The target is a DUF7344 domain-containing protein from Natronolimnobius baerhuensis. Its modelled binding site is mostly helical, a hydrophobic patch bordered by charged side chains, and the binder is a 114-residue nanobody. Every structure and outcome described here is computed, not measured.

Target sequence: MTEVDTVDMVFEALADHRRRELCAYLASKSDTVEITAILSHFEQRQSTTPDGGHPRARFKIELHHVHLPLLDDADIVEYTPQSKQISPDRHFDVAEALLETTTEQELIAR

Starting nanobody: QVQLVESGGGLVQVGGSLRLSCVVSGSISRFLLIGWYRQAPGKRREMVADIYASGSTDYAGSVKGRFTISRDNAKKTSYLQMNNVKPEDTGVYYCRLLGYREYWGQGTQVTVSS

The predicted pose of the binder on its target:
Amino acid sequence: MTEVDTVDMVFEALADHRRRELCAYLASKSDTVEITAILSHFEQRQSTTPDGGHPRARFKIELHHVHLPLLDDADIVEYTPQSKQISPDRHFDVAEALLETTTEQELIAR
Amino acid sequence: QVQLVESGGGLVQVGGSLRLSCVVSGSISRFLLIGWYRQAPGKRREMVADIYASGSTDYAGSVKGRFTISRDNAKKTSYLQMNNVKPEDTGVYYCRLLGYREYWGQGTQVTVSS
């Protein structure tokens, strides 16, 4: 895989605000986290009014079936369902760099 | 780029059957979640059924055993087979696609008449 393909893959994997928030959370921990820690983090930041009911149970399902697999496919995180653990993988530094650039640009706020 | 178009809604009698279709234009991720949600007047939009890339499914308790979700990846289509429909199944049914991004269809009306 070329570096261009890697950057494109990471951009696509970060095209969802929940995956960006997940990566930002992982960066703040600098270590392996459990899926339950991620769920608790999102509950605290969401102020309990997410996209319409069943926030923890619904998000846990989507995290397991969609978000973590997509981040894992891009080698941003390592996730195995039986361990329920998530850790940074070989492209995490690319993802972190892109997140820092995005947060420095308030294009939408304009 | 990605669009979801629901079809198959309409009027159906209690105890009858109806099949909804959701056609997806654009790329499909291998970890794609396709789901059906519904909203009755004055109520929150609620999950009805999900089908994951693995082929496994999940259902709301109120529809389990009566509704079946399926997907045809070659046609980029999800189906919701609604059997033994009840008055409480009345509402607007929305197709949802969750992958790299989240997409919703425009909705199709299902009305169950007695």
């Amino acid at each position: 895989m070329t570096e261009v393909d890697t950057v494109d893959m990471v951009f696509e994997a970060l095209a969802d605000h929940r995956r960006r928030e997940l990566c930002a959370y992982l960066a703040s921990k600098s270590d392996t986290v459990e899926i339950t820690a991620i769920l608790s983090h999102f509950e605290q930041r969401q102020s309990t009014t997410p996209d319409g009911g069943h926030p923890r149970a619904r998000f846990k399902i989507e995290l397991h079936h969609v978000h973590l697999p997509l981040l894992d496919d891009a080698d941003i995180v390592e996730y195995t369902p039986q361990s329920k653990q998530i850790s940074p993988d070989r492209h995490f530094d690319v993802a972190e760099a892109l997140l820092e650039t995005t947060t420095e640009q308030e294009l939408i706020a304009r | 780029q990605v669009q979801l178009v629901e079809s198959g809604g309409g009027l159906v009698q209690v105890g009858g059957s109806l099949r909804l279709s959701c056609v997806v234009s654009g790329s499909i991720s291998r970890f794609l979640l396709i789901g059906w949600y519904r909203q009755a007047p004055g109520k929150r939009r609620e999950m009805v059924a999900d089908i994951y890339a693995s082929g496994s499914t999940d259902y709301a308790g109120s529809v389990k055993g009566r509704f079946t979700i399926s997907r045809d990846n070659a046609k980029k289509t999800s189906y919701l087979q609604m059997n033994n429909v009840k008055p409480e199944d009345t509402g607007v049914y929305y197709c949802r696609l969750l992958g790299y991004r989240e997409y919703w269809g425009q909705g199709t009306q299902v009305t169950v008449s007695s």

Residues are numbered sequentially along each chain, not by an antibody scheme. Each round changes the incumbent, the best design so far, and is compared with it.

## Round 1: L98->V

Binder L98, in CDR3, rests against target E62, V66 and H67. What does L98->V do?

The calculation strongly disfavors it and finds no reliable pose. Valine is also hydrophobic, but it is shorter and may not reach the same surface.

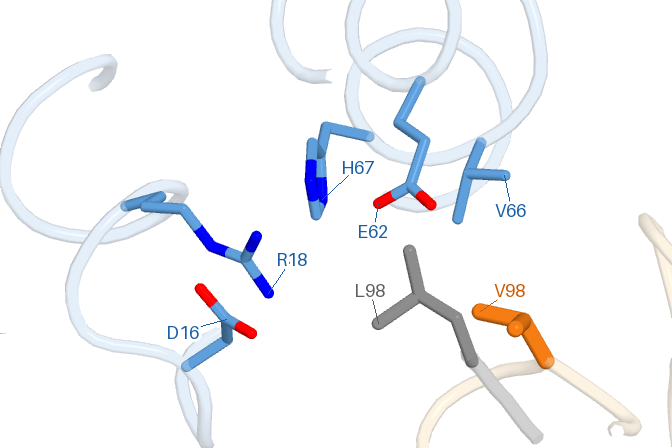
L98->V, with the old side chain gray, the new one orange, and target residues including E62, V66 and H67 blue. Here and below, any dashes link polar atoms that lie close in one sampled model; only those that persist from model to model count as bonds in the text.

## Round 2: R30->I

How does R30->I fare, given that this CDR1 arginine forms a salt bridge with target D73?

It is about level by the score, so the incumbent stays. Isoleucine makes no lasting contact, which suggests that the bridge contributes little in this design.

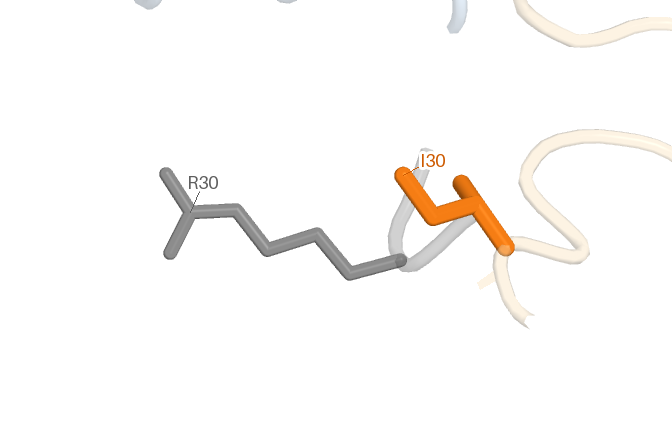
R30->I, with the old binder laid onto the new pose and no target residue near enough to draw.

## Round 3: G99->L

The backbone of binder G99, in CDR3, hydrogen-bonds to target R19. What follows from G99->L?

The variant is inferior by the score. It has no dependable placement on the target, perhaps because a side chain here crowds the interface or bends the loop.

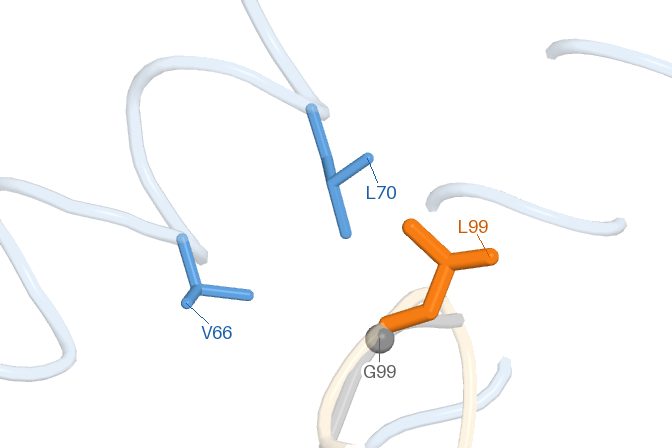
G99->L beside target V66 and L70.

## Round 4: G99->T

What about G99->T, which puts a smaller, polar side chain on the same backbone partner of target R19?

This is disfavored by the calculation, and the pose is again uncertain. The loop may need a backbone shape that glycine adopts most easily.

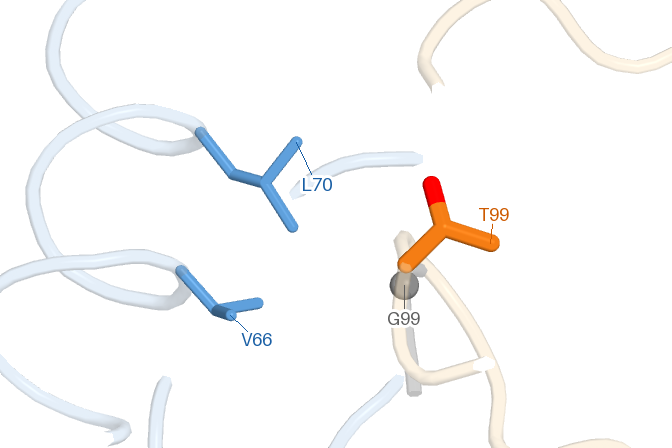
G99->T beside target V66 and L70.

## Round 5: Y52->F

Binder Y52, in CDR2, lies against target I61 and H65. What happens when Y52->F removes its hydroxyl?

The calculation favors the change, and F52 joins the incumbent. The ring keeps both contacts, so they alone do not explain the gain. Possibly this partly hydrophobic spot suits a ring with no polar group to bury.

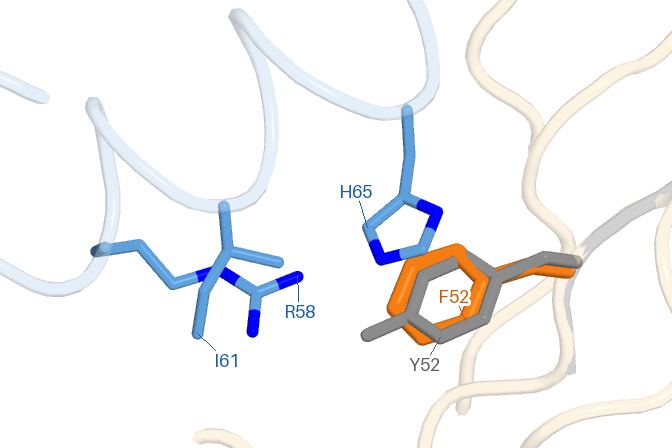
Y52->F with target R58, I61 and H65.

## Round 6: L33->W/R96->Y

Binder L33, in CDR1, touches target V66. Binder R96, in CDR3, forms a salt bridge with target E62 while sitting near the like charges of target R18 and R58. How does L33->W/R96->Y compare?

It is far inferior by the score, with no convincing pose. Tryptophan's bulk, the lost bridge or both could be responsible.

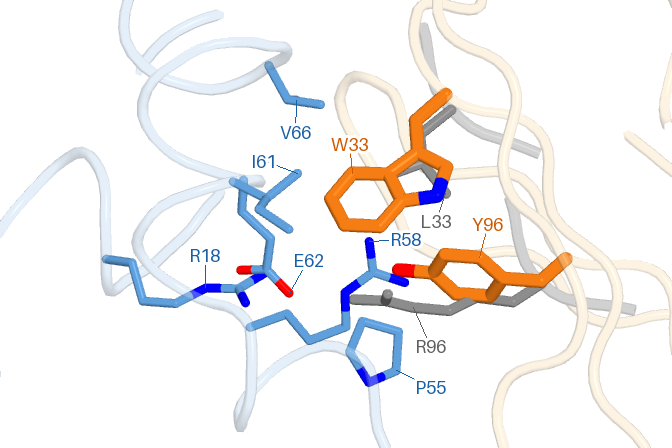
L33->W/R96->Y with target residues including R18, R58, E62 and V66.

## Round 7: G99->W

What does G99->W do to the CDR3 turn whose backbone bonds to target R19?

The result is disfavored by the calculation. Tryptophan only grazes target R19, V66 and L70, and the backbone bond is gone. Binder Y37 gains a hydrogen bond to target R58, but binder R30 and L98 lose contact with target L70 and H67, respectively. The large ring seems to shift the fit.

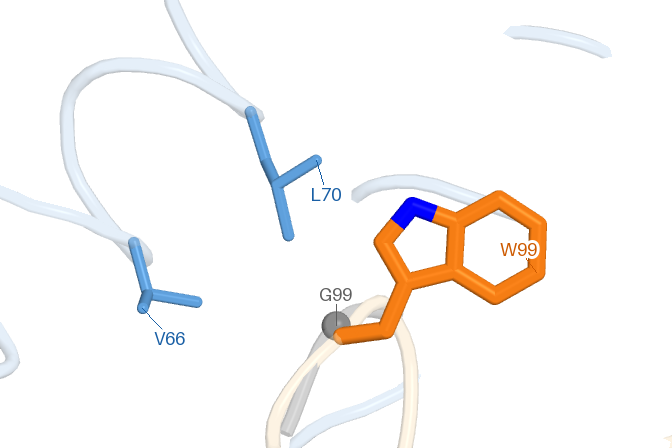
G99->W beside target V66 and L70.

## Round 8: S56->I/G99->S

Binder S56, in CDR2, just brushes target H65, while binder G99 bonds to target R19. What comes of S56->I/G99->S?

By the score, the pair is inferior. Isoleucine remains at the margin of target H65, and serine loses the backbone bond. Binder L33 now touches target E62, which also lies near the like charge of binder D50. Earlier rounds point to the loss of glycine, though this one cannot separate the changes.

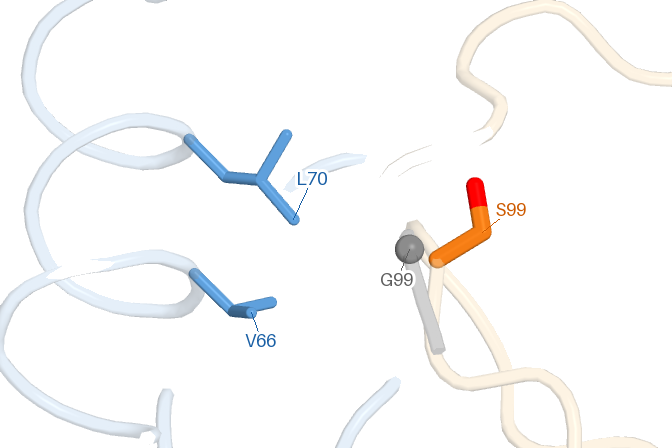
G99->S beside target V66 and L70.

## Round 9: D58->Y

Binder D58, in CDR2, scarcely reaches target R58 and I61. What is the effect of D58->Y?

The calculation has no real preference, and the change is not kept. Tyrosine lies against target I61 and H65 and hydrogen-bonds to the latter, while binder L33 loses target V66. Gain and loss may cancel.

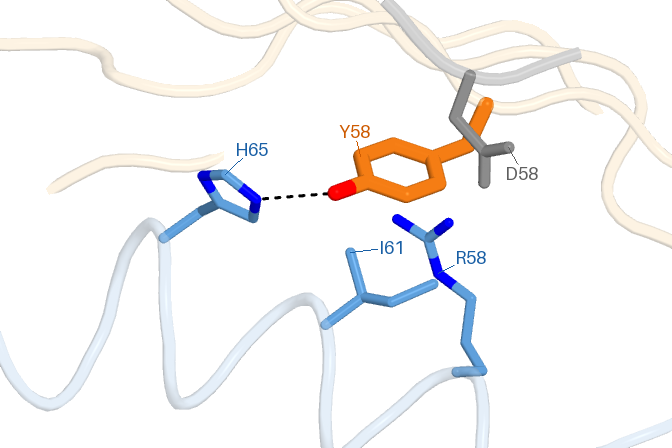
Binder D58->Y with target R58, I61 and H65.

## Round 10: S56->Y

How does S56->Y fare at the CDR2 position that lightly touches target H65?

It roughly ties by the score, leaving the incumbent in place. The ring settles against target H65, and target V66 gains binder F52 as a partner but loses binder L33. Extra contact at this edge appears to add little.

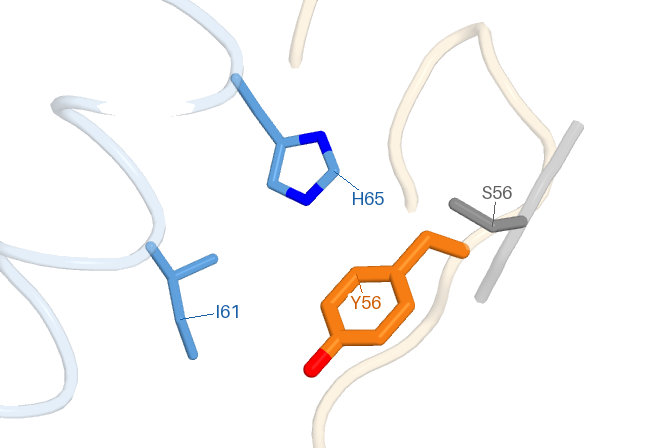
S56->Y with target I61 and H65.

## Round 11: L98->S

What happens when L98->S replaces the leucine that meets target E62, V66 and H67?

The variant is heavily disfavored by the calculation, and no trustworthy pose emerges. Together with the valine result, this suggests a need for leucine's length and hydrophobic bulk.

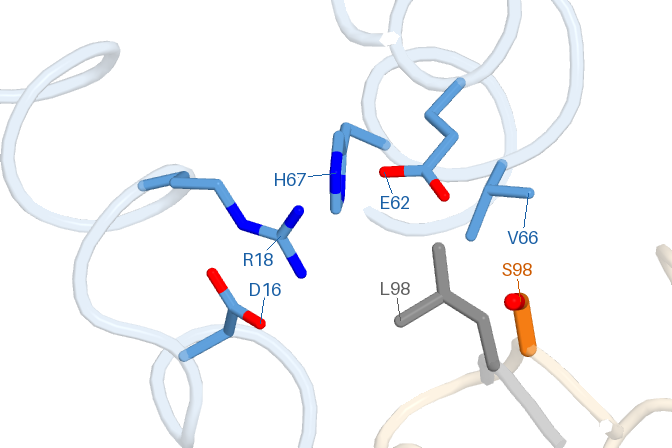
L98->S with target residues including E62, V66 and H67.

## Round 12: R96->S

Binder R96 pairs with target E62 but lies close to target R18 and R58. What does removing its charge through R96->S do?

The design is far inferior by the score and cannot be placed with confidence. The salt bridge, or arginine's reach, probably outweighs any repulsion from the neighboring positive charges.

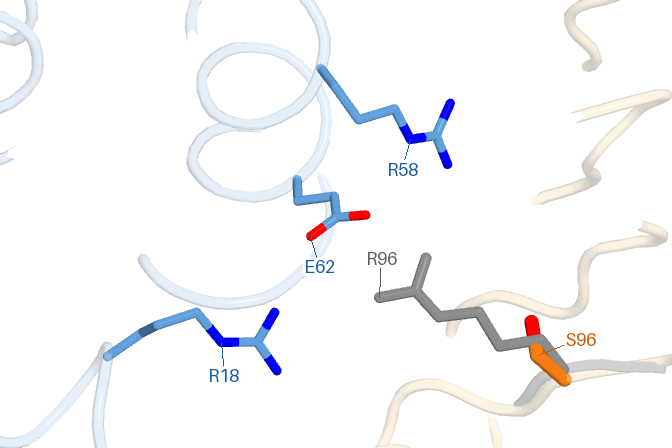
R96->S laid onto the earlier design's pose, with target R18, R58 and E62.

## Round 13: S29->A/Y100->H

Binder S29, in CDR1, grazes target E12. Binder Y100, in CDR3, covers target E12, A13 and L70, and its backbone bonds to target R19. How does S29->A/Y100->H compare?

It is neither favored nor disfavored by the calculation, and is not carried forward. Alanine has no stable contact, while histidine keeps all of tyrosine's partners except target A13. A smaller ring seems sufficient with the backbone bond intact.

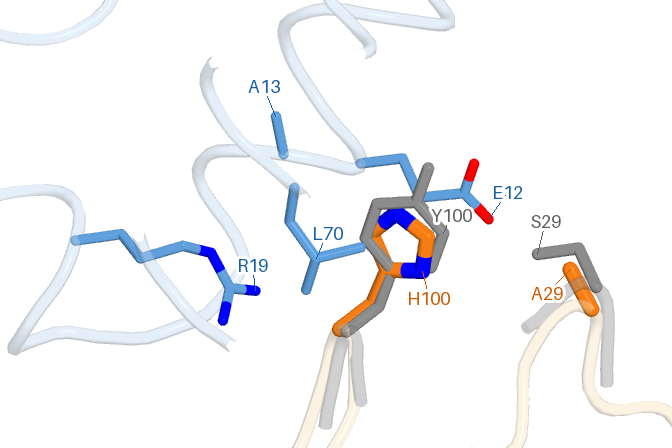
S29->A/Y100->H with target E12, A13, R19 and L70.

## Round 14: F52->K/R96->F

Binder F52 sits on target I61 and H65, and binder R96 bridges to target E62. What results from F52->K/R96->F?

The calculation strongly disfavors the pair and yields no reliable pose. Losing the arginine could be enough, judging by round 12, so the lysine's own effect is unknown.

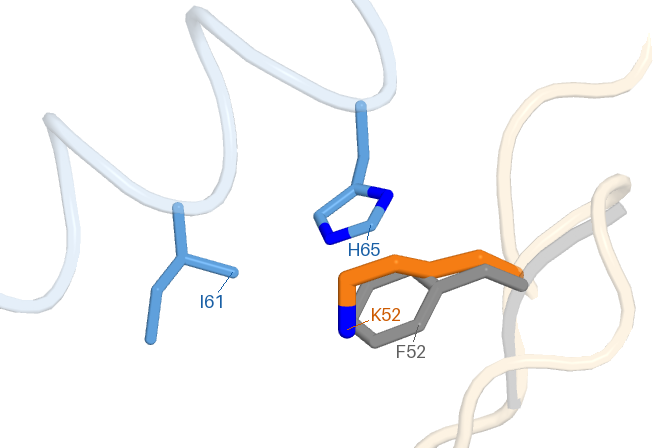
F52->K laid onto the earlier design's pose, with target I61 and H65.

## Round 15: L33->H

What does L33->H do where the binder's leucine leans on target V66?

It proves inferior by the score. Histidine only skims target R58 and V66, and its polar ring is probably a poorer partner for valine than leucine is.

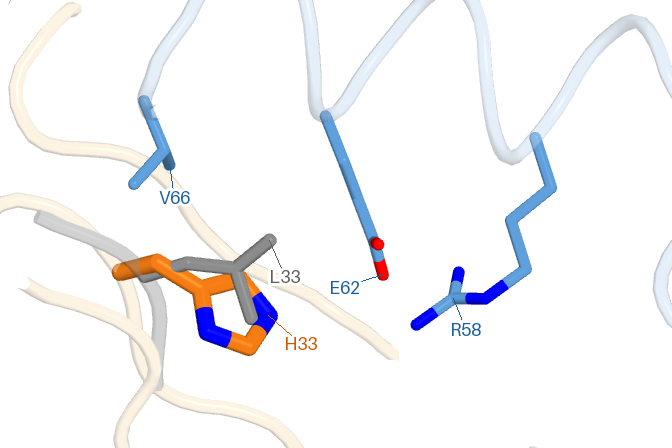
L33->H with target R58, E62 and V66.

## Round 16: L32->Y

Binder L32, in CDR1, contacts target V66 and L70. How does L32->Y fare?

It is superior by the score and becomes the incumbent. Tyrosine keeps both contacts, adds target P69 and hydrogen-bonds to target D73. Binder R30 and L98 lose their packing against target L70 and H67, respectively, and binder R96 is no longer near target R18. A ring with a polar tip plausibly suits this border between hydrophobic and acidic surface.

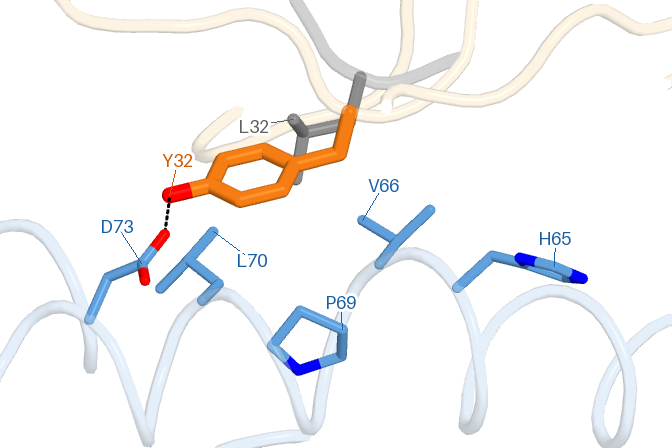
L32->Y with target H65, V66, P69, L70 and D73.

## Round 17: R30->K/D58->Y

Binder R30 forms a salt bridge with target D73, and binder D58 hardly meets target R58 and I61. What comes of R30->K/D58->Y?

The pair is strongly favored by the calculation, and both changes are kept. Lysine preserves the bridge, and the new tyrosine rests on target I61. Binder F31 now lies against target P69, L70 and D73, while binder Y32 gives up its packing against target V66, P69 and L70.

This rearrangement of CDR1 may underlie the gain, but neither change can take the credit. D58->Y alone made little difference in an earlier incumbent, and R30->K is untested alone.

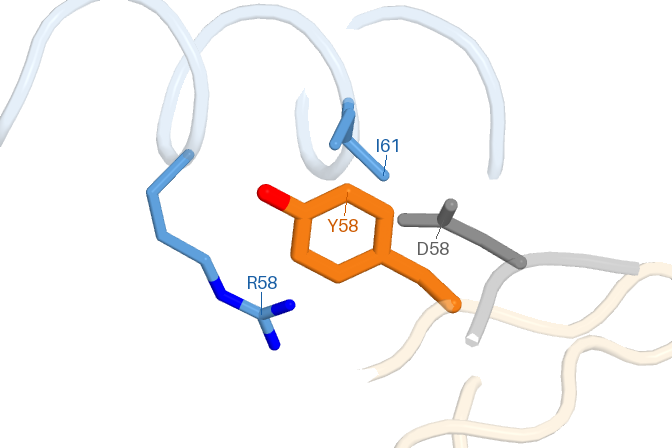
Binder D58->Y with target R58 and I61.

## Round 18: R96->F

In this incumbent, binder R96 pairs with target E62 near target R18 and R58. What does R96->F do by itself?

By the score it is far inferior, and it has no credible pose. A large neutral residue fares as poorly as a small one, which supports the inference that the charge pair matters.

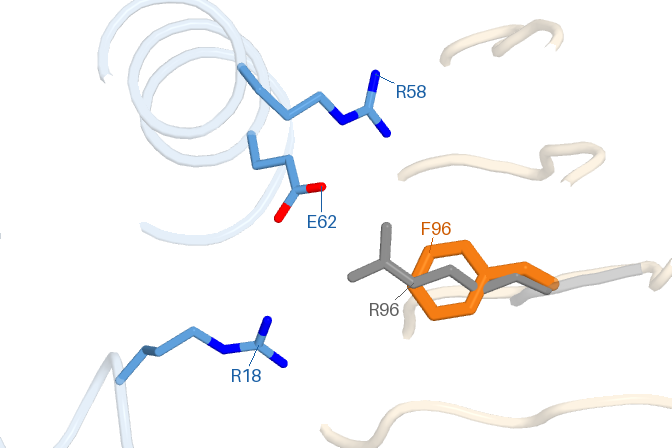
R96->F laid onto the earlier design's pose, with target R18, R58 and E62.

## Round 19: L33->Q

Binder L33 now touches both E62 and V66 of the target. How does L33->Q compare?

The calculation disfavors it. Glutamine makes only glancing contact with target R58 and V66, and the CDR1 packing shifts from binder F31 back to Y32. As with histidine, a polar residue seems a poor replacement for this leucine.

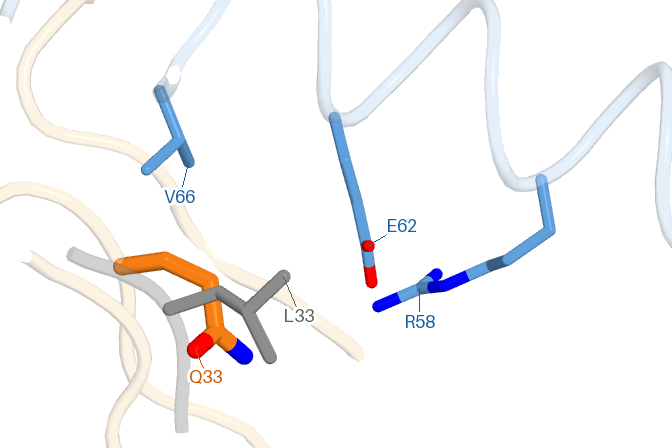
L33->Q with target R58, E62 and V66.

## The resulting design

The best design is the incumbent from round 17, carrying R30->K/L32->Y/Y52->F/D58->Y. It is far superior to the start by the score, and its interface is predicted with confidence.

Final nanobody: QVQLVESGGGLVQVGGSLRLSCVVSGSISKFYLIGWYRQAPGKRREMVADIFASGSTYYAGSVKGRFTISRDNAKKTSYLQMNNVKPEDTGVYYCRLLGYREYWGQGTQVTVSS

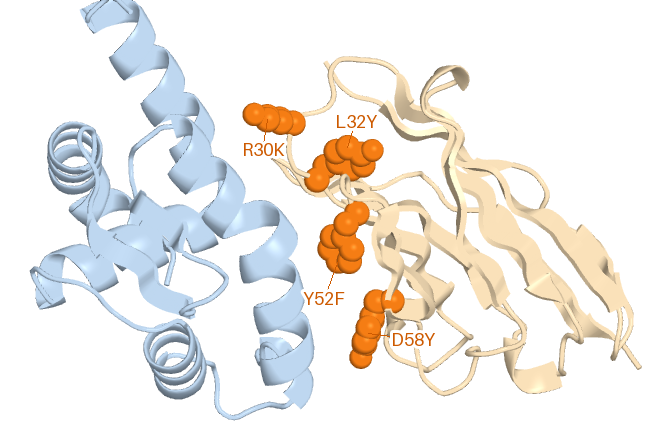
The whole final complex, with the target pale blue, the binder pale orange and the side chains that differ from the start as orange spheres.

## What does this target want from a binder?

The predictions favor keeping the CDR3 core: arginine at binder position 96 to pair with target E62, leucine at 98 against target E62, V66 and H67, and glycine at 99 for the backbone bond to target R19. Binder position 100 appears to accept tyrosine or histidine.

Around that core, they favor binder L33 against target V66 and binder F52 over target I61, H65 and V66. They prefer tyrosine to leucine at binder position 32, and favor binder K30 and Y58 together, with binder F31 then covering target P69 and L70. The final model also pairs binder D50 with target R58 and binder E102 with target R18, and includes framework contacts from binder Y37, R44 and M47, though no round changes these residues.

The predictions argue against removing the charge at binder position 96, shortening 98, adding a side chain at 99 or making 33 polar. They also give little reward for extra contact alone at the CDR2 edge, as the single tyrosine changes at binder positions 56 and 58 show.